Researcher: The target is a ribonuclease HI family protein from Planctomycetota, possibly one domain of it: MRSSRPAFRADVGHVIIAHFDGSCDPNPGGRCAFGFVVRKDGRILHEGRGLAAPPGPGATNNVAEYTGCIRALEWLRYENRREPIVLRGDSELILKQIQGVYKVKSPLLAPLYWRVRELLPEFTALRLEWIPREQNADADRLASSAL

The starting nanobody is: QVQLVESGGGLVQAGGSLRLSCAVSGRSFSTLSFGWFRQAPGKEREFVAGIDALGGTTYVADSAKGRFTISRDNAKNSVYLQMDSLKPEDTALYYCAASTWIGLKRGDDTRLYDYWGQGTQVTVSS

Where do they meet?

Modeller: The binder's CDR3 runs along the target's A125–L128 strand, pairing backbone to backbone, while CDR2 meets the target helix carrying R117, L120 and P121. Numbering is sequential along each chain, without an antibody scheme. Every structure and binding outcome discussed here is a computational prediction rather than a measurement.

Researcher: With that nanobody as the reference, what does R111->H + Y115->R do?

Modeller: In CDR3, R111 rests against target F8, and Y115 against target R5. The variant ranks worse and has no reliable placement. Putting arginine beside target R5 may cause repulsion, though neither mutation is isolated.

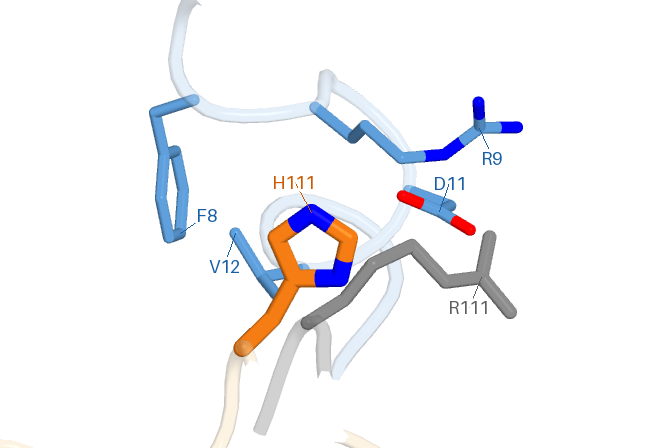
R111->H near target F8 and R9, with the old side chain gray, the new one orange and target residues blue. The close-ups each come from a single predicted structure, whose polar contacts are dashed; the description keeps to bonds found in a majority of the models.

Researcher: What about G103->P + K105->V?

Modeller: G103 makes backbone hydrogen bonds with target A125 and L126; K105 bonds to the backbone of target P121 and T124. This is a predicted loss, with uncertain geometry. Proline lacks an amide hydrogen, which could disrupt strand pairing, and valine's side chain cannot hydrogen-bond.

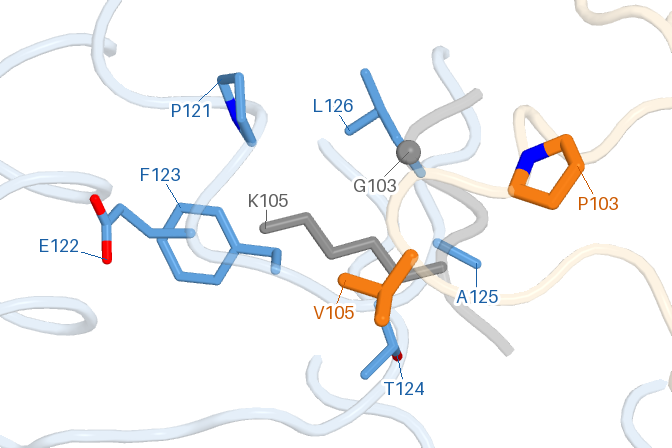
G103->P + K105->V beside target P121–L126.

Researcher: And L54->W + L112->Y?

Modeller: L54 in CDR2 touches target L120 and P121, and its backbone bonds to target R117. L112 in CDR3 touches target V12. The pair is predicted to be neutral, so the reference stays. In a shifted pose, W54 meets target R117 and L120 without that bond, while Y112 adds target P84 and A125. Gains and losses may cancel.

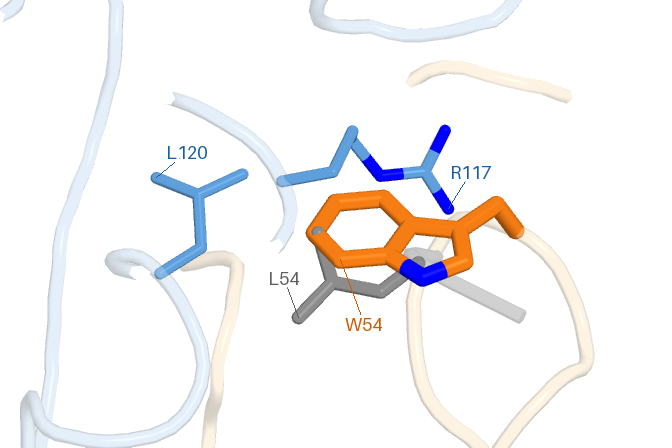
L54->W near target R117 and L120, with the old binder overlaid on the new pose.

Researcher: How does L54->E + L104->G fare?

Modeller: L54 lies against the target helix, and L104 in CDR3 grazes target T124. The variant is predicted to bind far worse, with no dependable pose. Glutamate probably suits the nonpolar target L120 and P121 poorly, and glycine may loosen the loop.

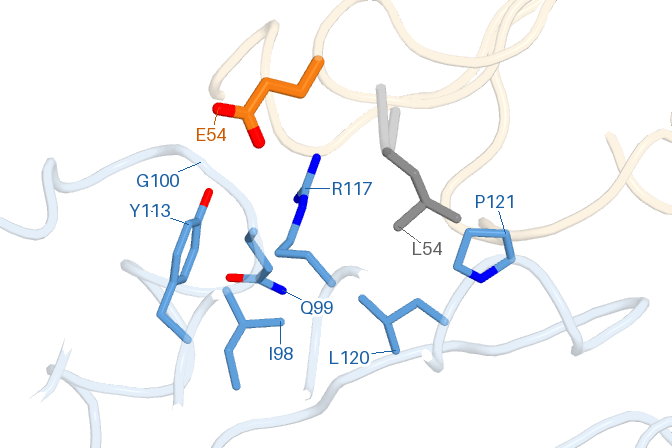
L54->E overlaid on the earlier pose, near target R117, L120 and P121.

Researcher: What follows from I102->S + Y113->F?

Modeller: In CDR3, I102 pairs with the backbone of target L126 and contacts target L128; binder Y113 only brushes target F8. The predicted loss is large, and the new contacts are unclear. Serine may give up useful hydrophobic packing beside the strand.

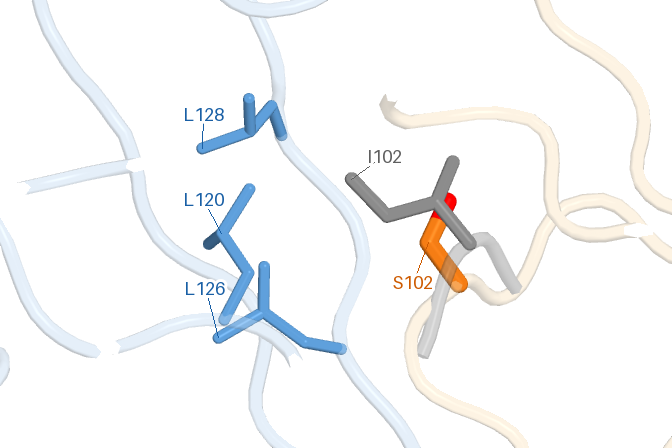
I102->S near target L120, L126 and L128.

Researcher: And R106->K + L112->E?

Modeller: These CDR3 residues touch target T124 and V12, respectively. The calculation strongly disfavors the variant and cannot place it reliably. Lysine preserves the charge, so glutamate at a nonpolar contact is the likelier cause.

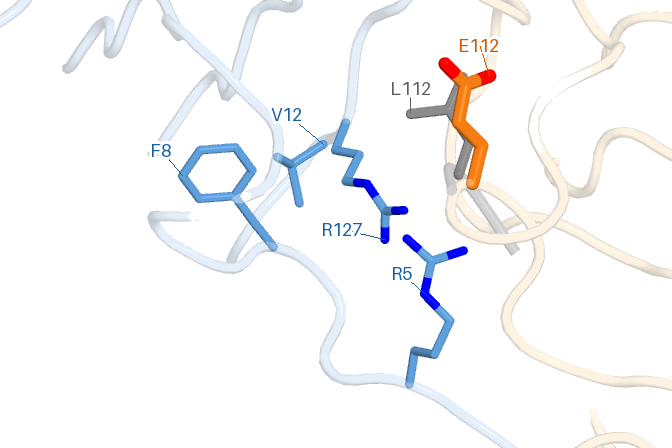
L112->E near target F8, V12 and R127.

Researcher: What about T31->S + L104->I?

Modeller: T31 in CDR1 contacts target Q99, while L104 skims target T124. This ranks worse, without a trustworthy pose. Losing threonine's methyl group or branching nearer the backbone might matter, but the contacts do not settle it.

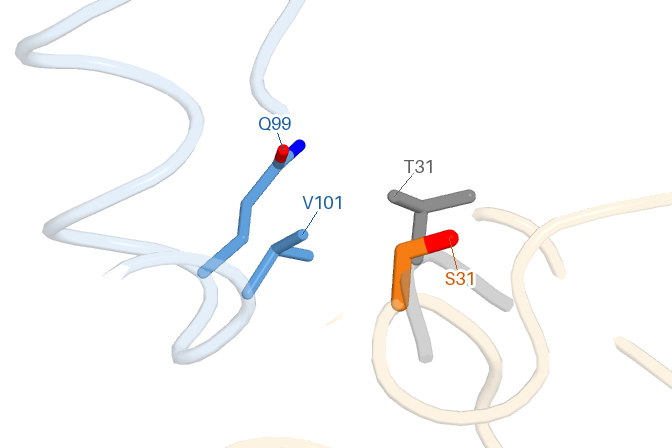
T31->S near target Q99 and V101.

Researcher: How about G55->Y + W101->Y?

Modeller: G55 in CDR2 has no steady contact. W101 in CDR3 covers target V12, P84, V86 and A125–R127. The variant is predicted to bind better and becomes the reference. Y55 lies against target R117 and P121 and hydrogen-bonds to the R117 backbone, while Y101 retains target P84 and A125–R127. The pose shifts, moving L112 from target V12 to P84 and costing G103 its bond to target A125. The added helix contact plausibly helps, though neither tyrosine can be credited alone.

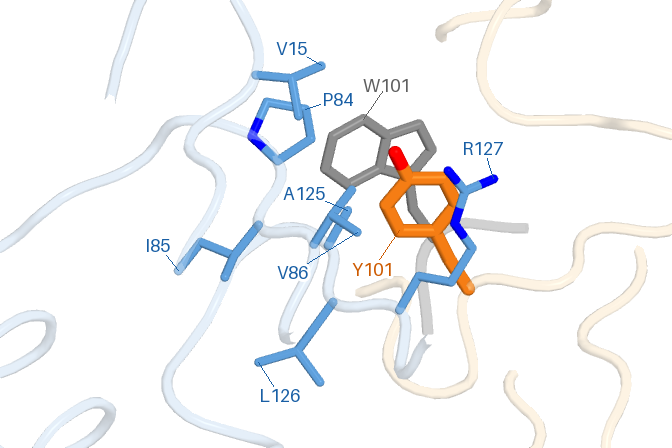
W101->Y near target P84, V86 and A125–R127.

Researcher: With both tyrosines carried forward, what does D52->S + L104->N do?

Modeller: D52 in CDR2 has no consistent target partner, and L104 lightly touches target T124 and A125. The result is a large predicted loss. No reliable pose emerges, and those sparse contacts do not explain why.

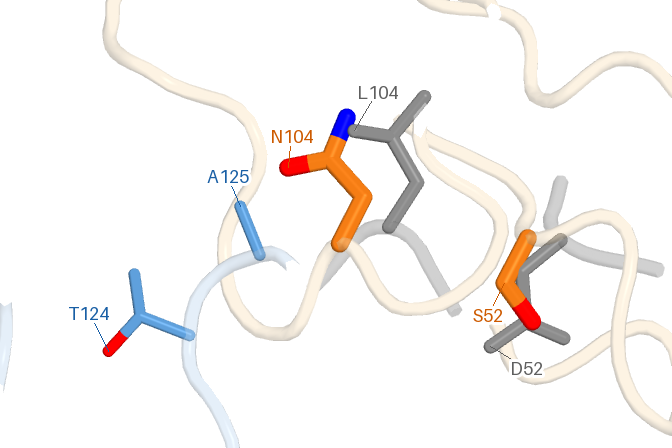
D52->S + L104->N, with target T124 and A125.

Researcher: And I102->R + L112->R?

Modeller: I102 sits against target L128, and L112 against target P84. The pair is predicted to be strongly deleterious, leaving the placement unresolved. Both mutations put long, charged side chains at nonpolar contacts, where shedding water is probably costly.

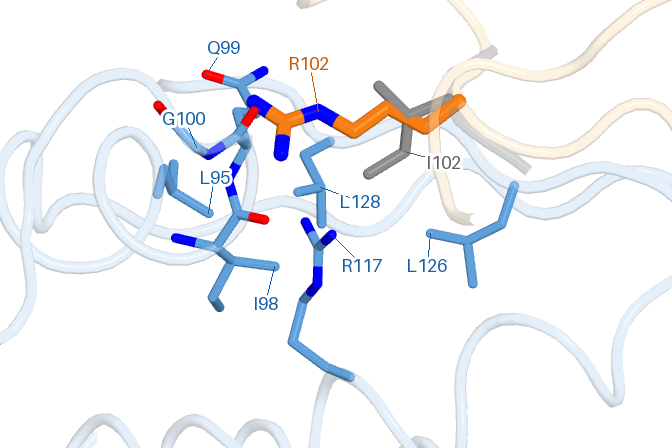
I102->R overlaid on the earlier pose, near target I98, R117, L126 and L128.

Researcher: What happens with L54->P + I102->D?

Modeller: L54 contacts target R117, L120 and P121, while I102 lies along the target strand. This ranks far worse, with no convincing arrangement. Proline may distort CDR2, and aspartate, like serine and arginine, removes hydrophobic character from binder position 102.

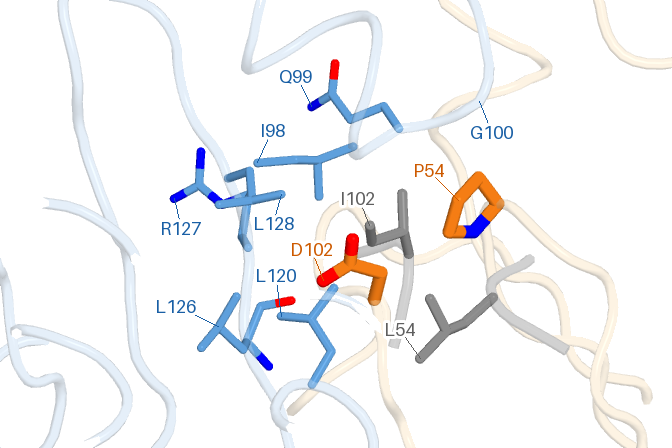
L54->P + I102->D near target L120, L126 and L128.

Researcher: How does Y101->F + R106->F compare?

Modeller: Y101 covers target P84 and A125–R127; R106 just grazes target T124. The calculation disfavors this variant. The pose shifts, with F101 keeping the same partners and F106 reaching target P6. The contacts do not reveal whether the missing hydroxyl or the replaced arginine is responsible.

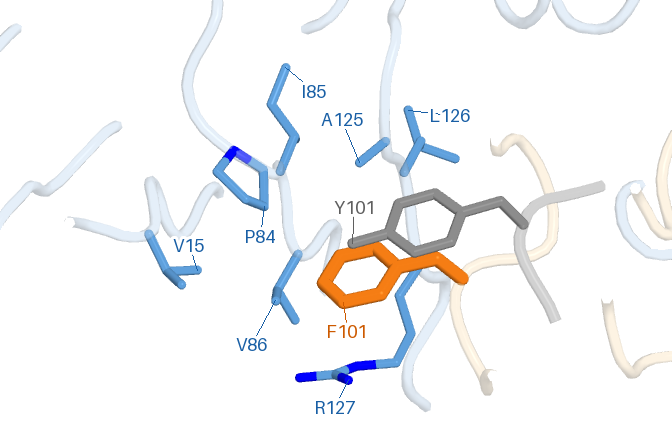
Y101->F near target P84 and A125–R127.

Researcher: And Y55->Q + Y101->E?

Modeller: Y55 engages target R117 and P121, and Y101 lies over target P84 and the strand. Predicted binding is far worse, and the geometry is uncertain. Removing both rings probably strips broad packing surfaces from both parts of the site.

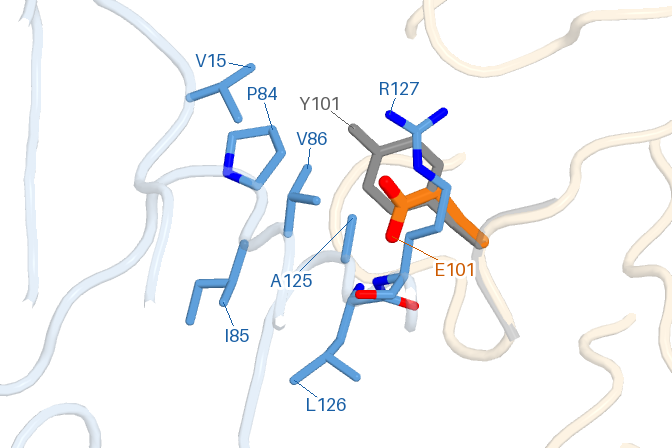
Y101->E overlaid on the earlier pose, near target P84, V86 and R127.

Researcher: What about G103->I + R111->K?

Modeller: G103 pairs with the backbone of target L126, and R111 has marginal contact with target R9 and H14. This is a large predicted gain, and the variant becomes the reference. I103 keeps the backbone bond and nestles against target L120 and L126, while K111 has no steady contact. As the pose shifts, I102 gains packing against target L126 and R106 reaches target P84, but L54 loses target P121 and its bond to target R117. Filling nonpolar space between helix and strand is the likely benefit, although the mutations are not separated.

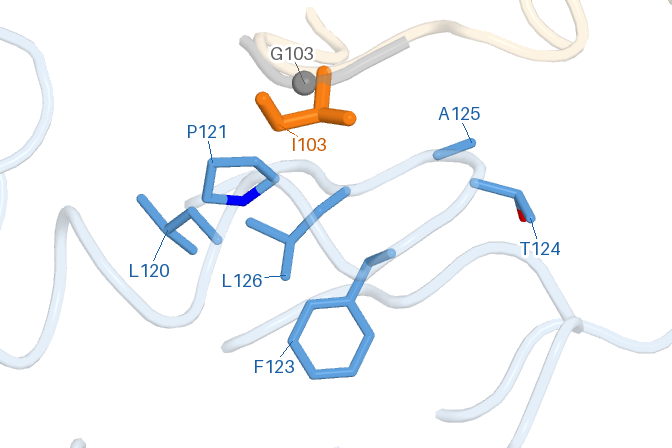
G103->I near target L120 and L126.

Researcher: On this reference, what does D52->S + L104->N do?

Modeller: D52 still lacks a steady partner, and L104 still skims target T124 and A125. Here the pair is favored by the calculation and is carried forward. S52 makes no steady contact, but N104 hydrogen-bonds to the backbone of target L120 and F123, touches target P121, and pairs its own backbone with target T124. In the shifted pose, Y55 gains target L120, Y101 gains target V86, and K105 bonds to the backbone of target E122. L54 loses target L120, and I102 loses its packing against the strand.

The same pair ranks far worse without G103->I + R111->K, so those mutations may position the loop where asparagine's amide can reach the target backbone.

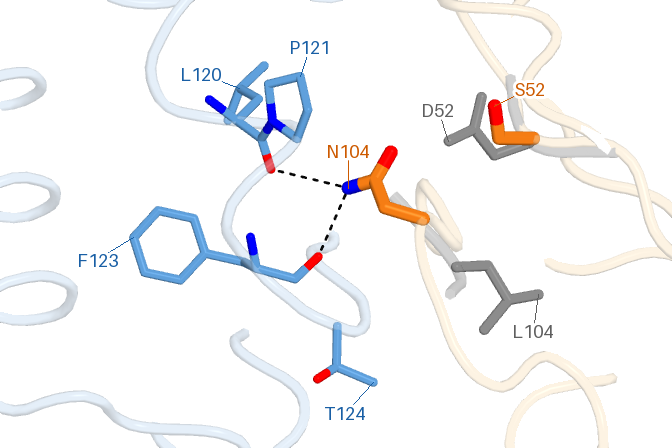
D52->S + L104->N with target L120, P121, F123 and T124, the old binder overlaid on the new pose.

Researcher: Which design ranks best overall?

Modeller: The one carrying D52->S + G55->Y + W101->Y + G103->I + L104->N + R111->K, which is predicted to bind far better than the start and has a confidently modelled interface: QVQLVESGGGLVQAGGSLRLSCAVSGRSFSTLSFGWFRQAPGKEREFVAGISALYGTTYVADSAKGRFTISRDNAKNSVYLQMDSLKPEDTALYYCAASTYIINKRGDDTKLYDYWGQGTQVTVSS

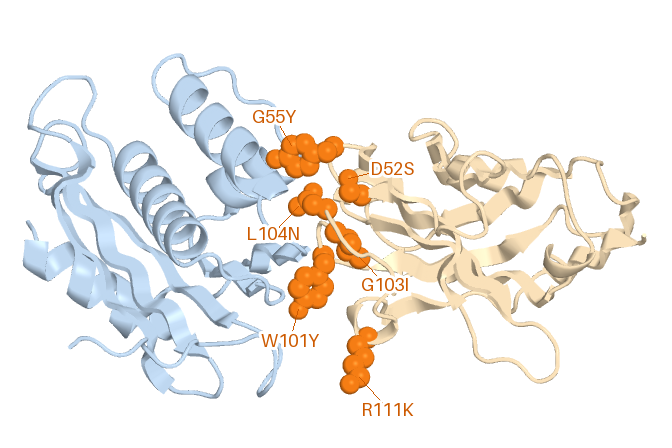
The final complex, with the target pale blue, the binder pale orange and side chains that differ from the start as orange spheres.

Researcher: What does this target want from a binder?

Modeller: The predictions favor a CDR3 that pairs with the target backbone at T124 and L126, here through binder I102, N104 and K105, with T100 bonding to target R127. They favor tyrosines on either side: Y55 on the target helix, and Y101 over target P84, V86 and the strand. Isoleucine at binder 103 accompanies the large gain, although its contacts are not among the final design's steady ones. Asparagine at binder 104, paired with S52, is favored only once I103 and K111 are present.

The predictions also favor keeping binder 54, 102 and 112 hydrophobic. Variants with charges there, serine at 102, proline at 54 or 103, or both tyrosines replaced by polar residues are disfavored. Because the mutations come in pairs, each single-position preference remains an inference.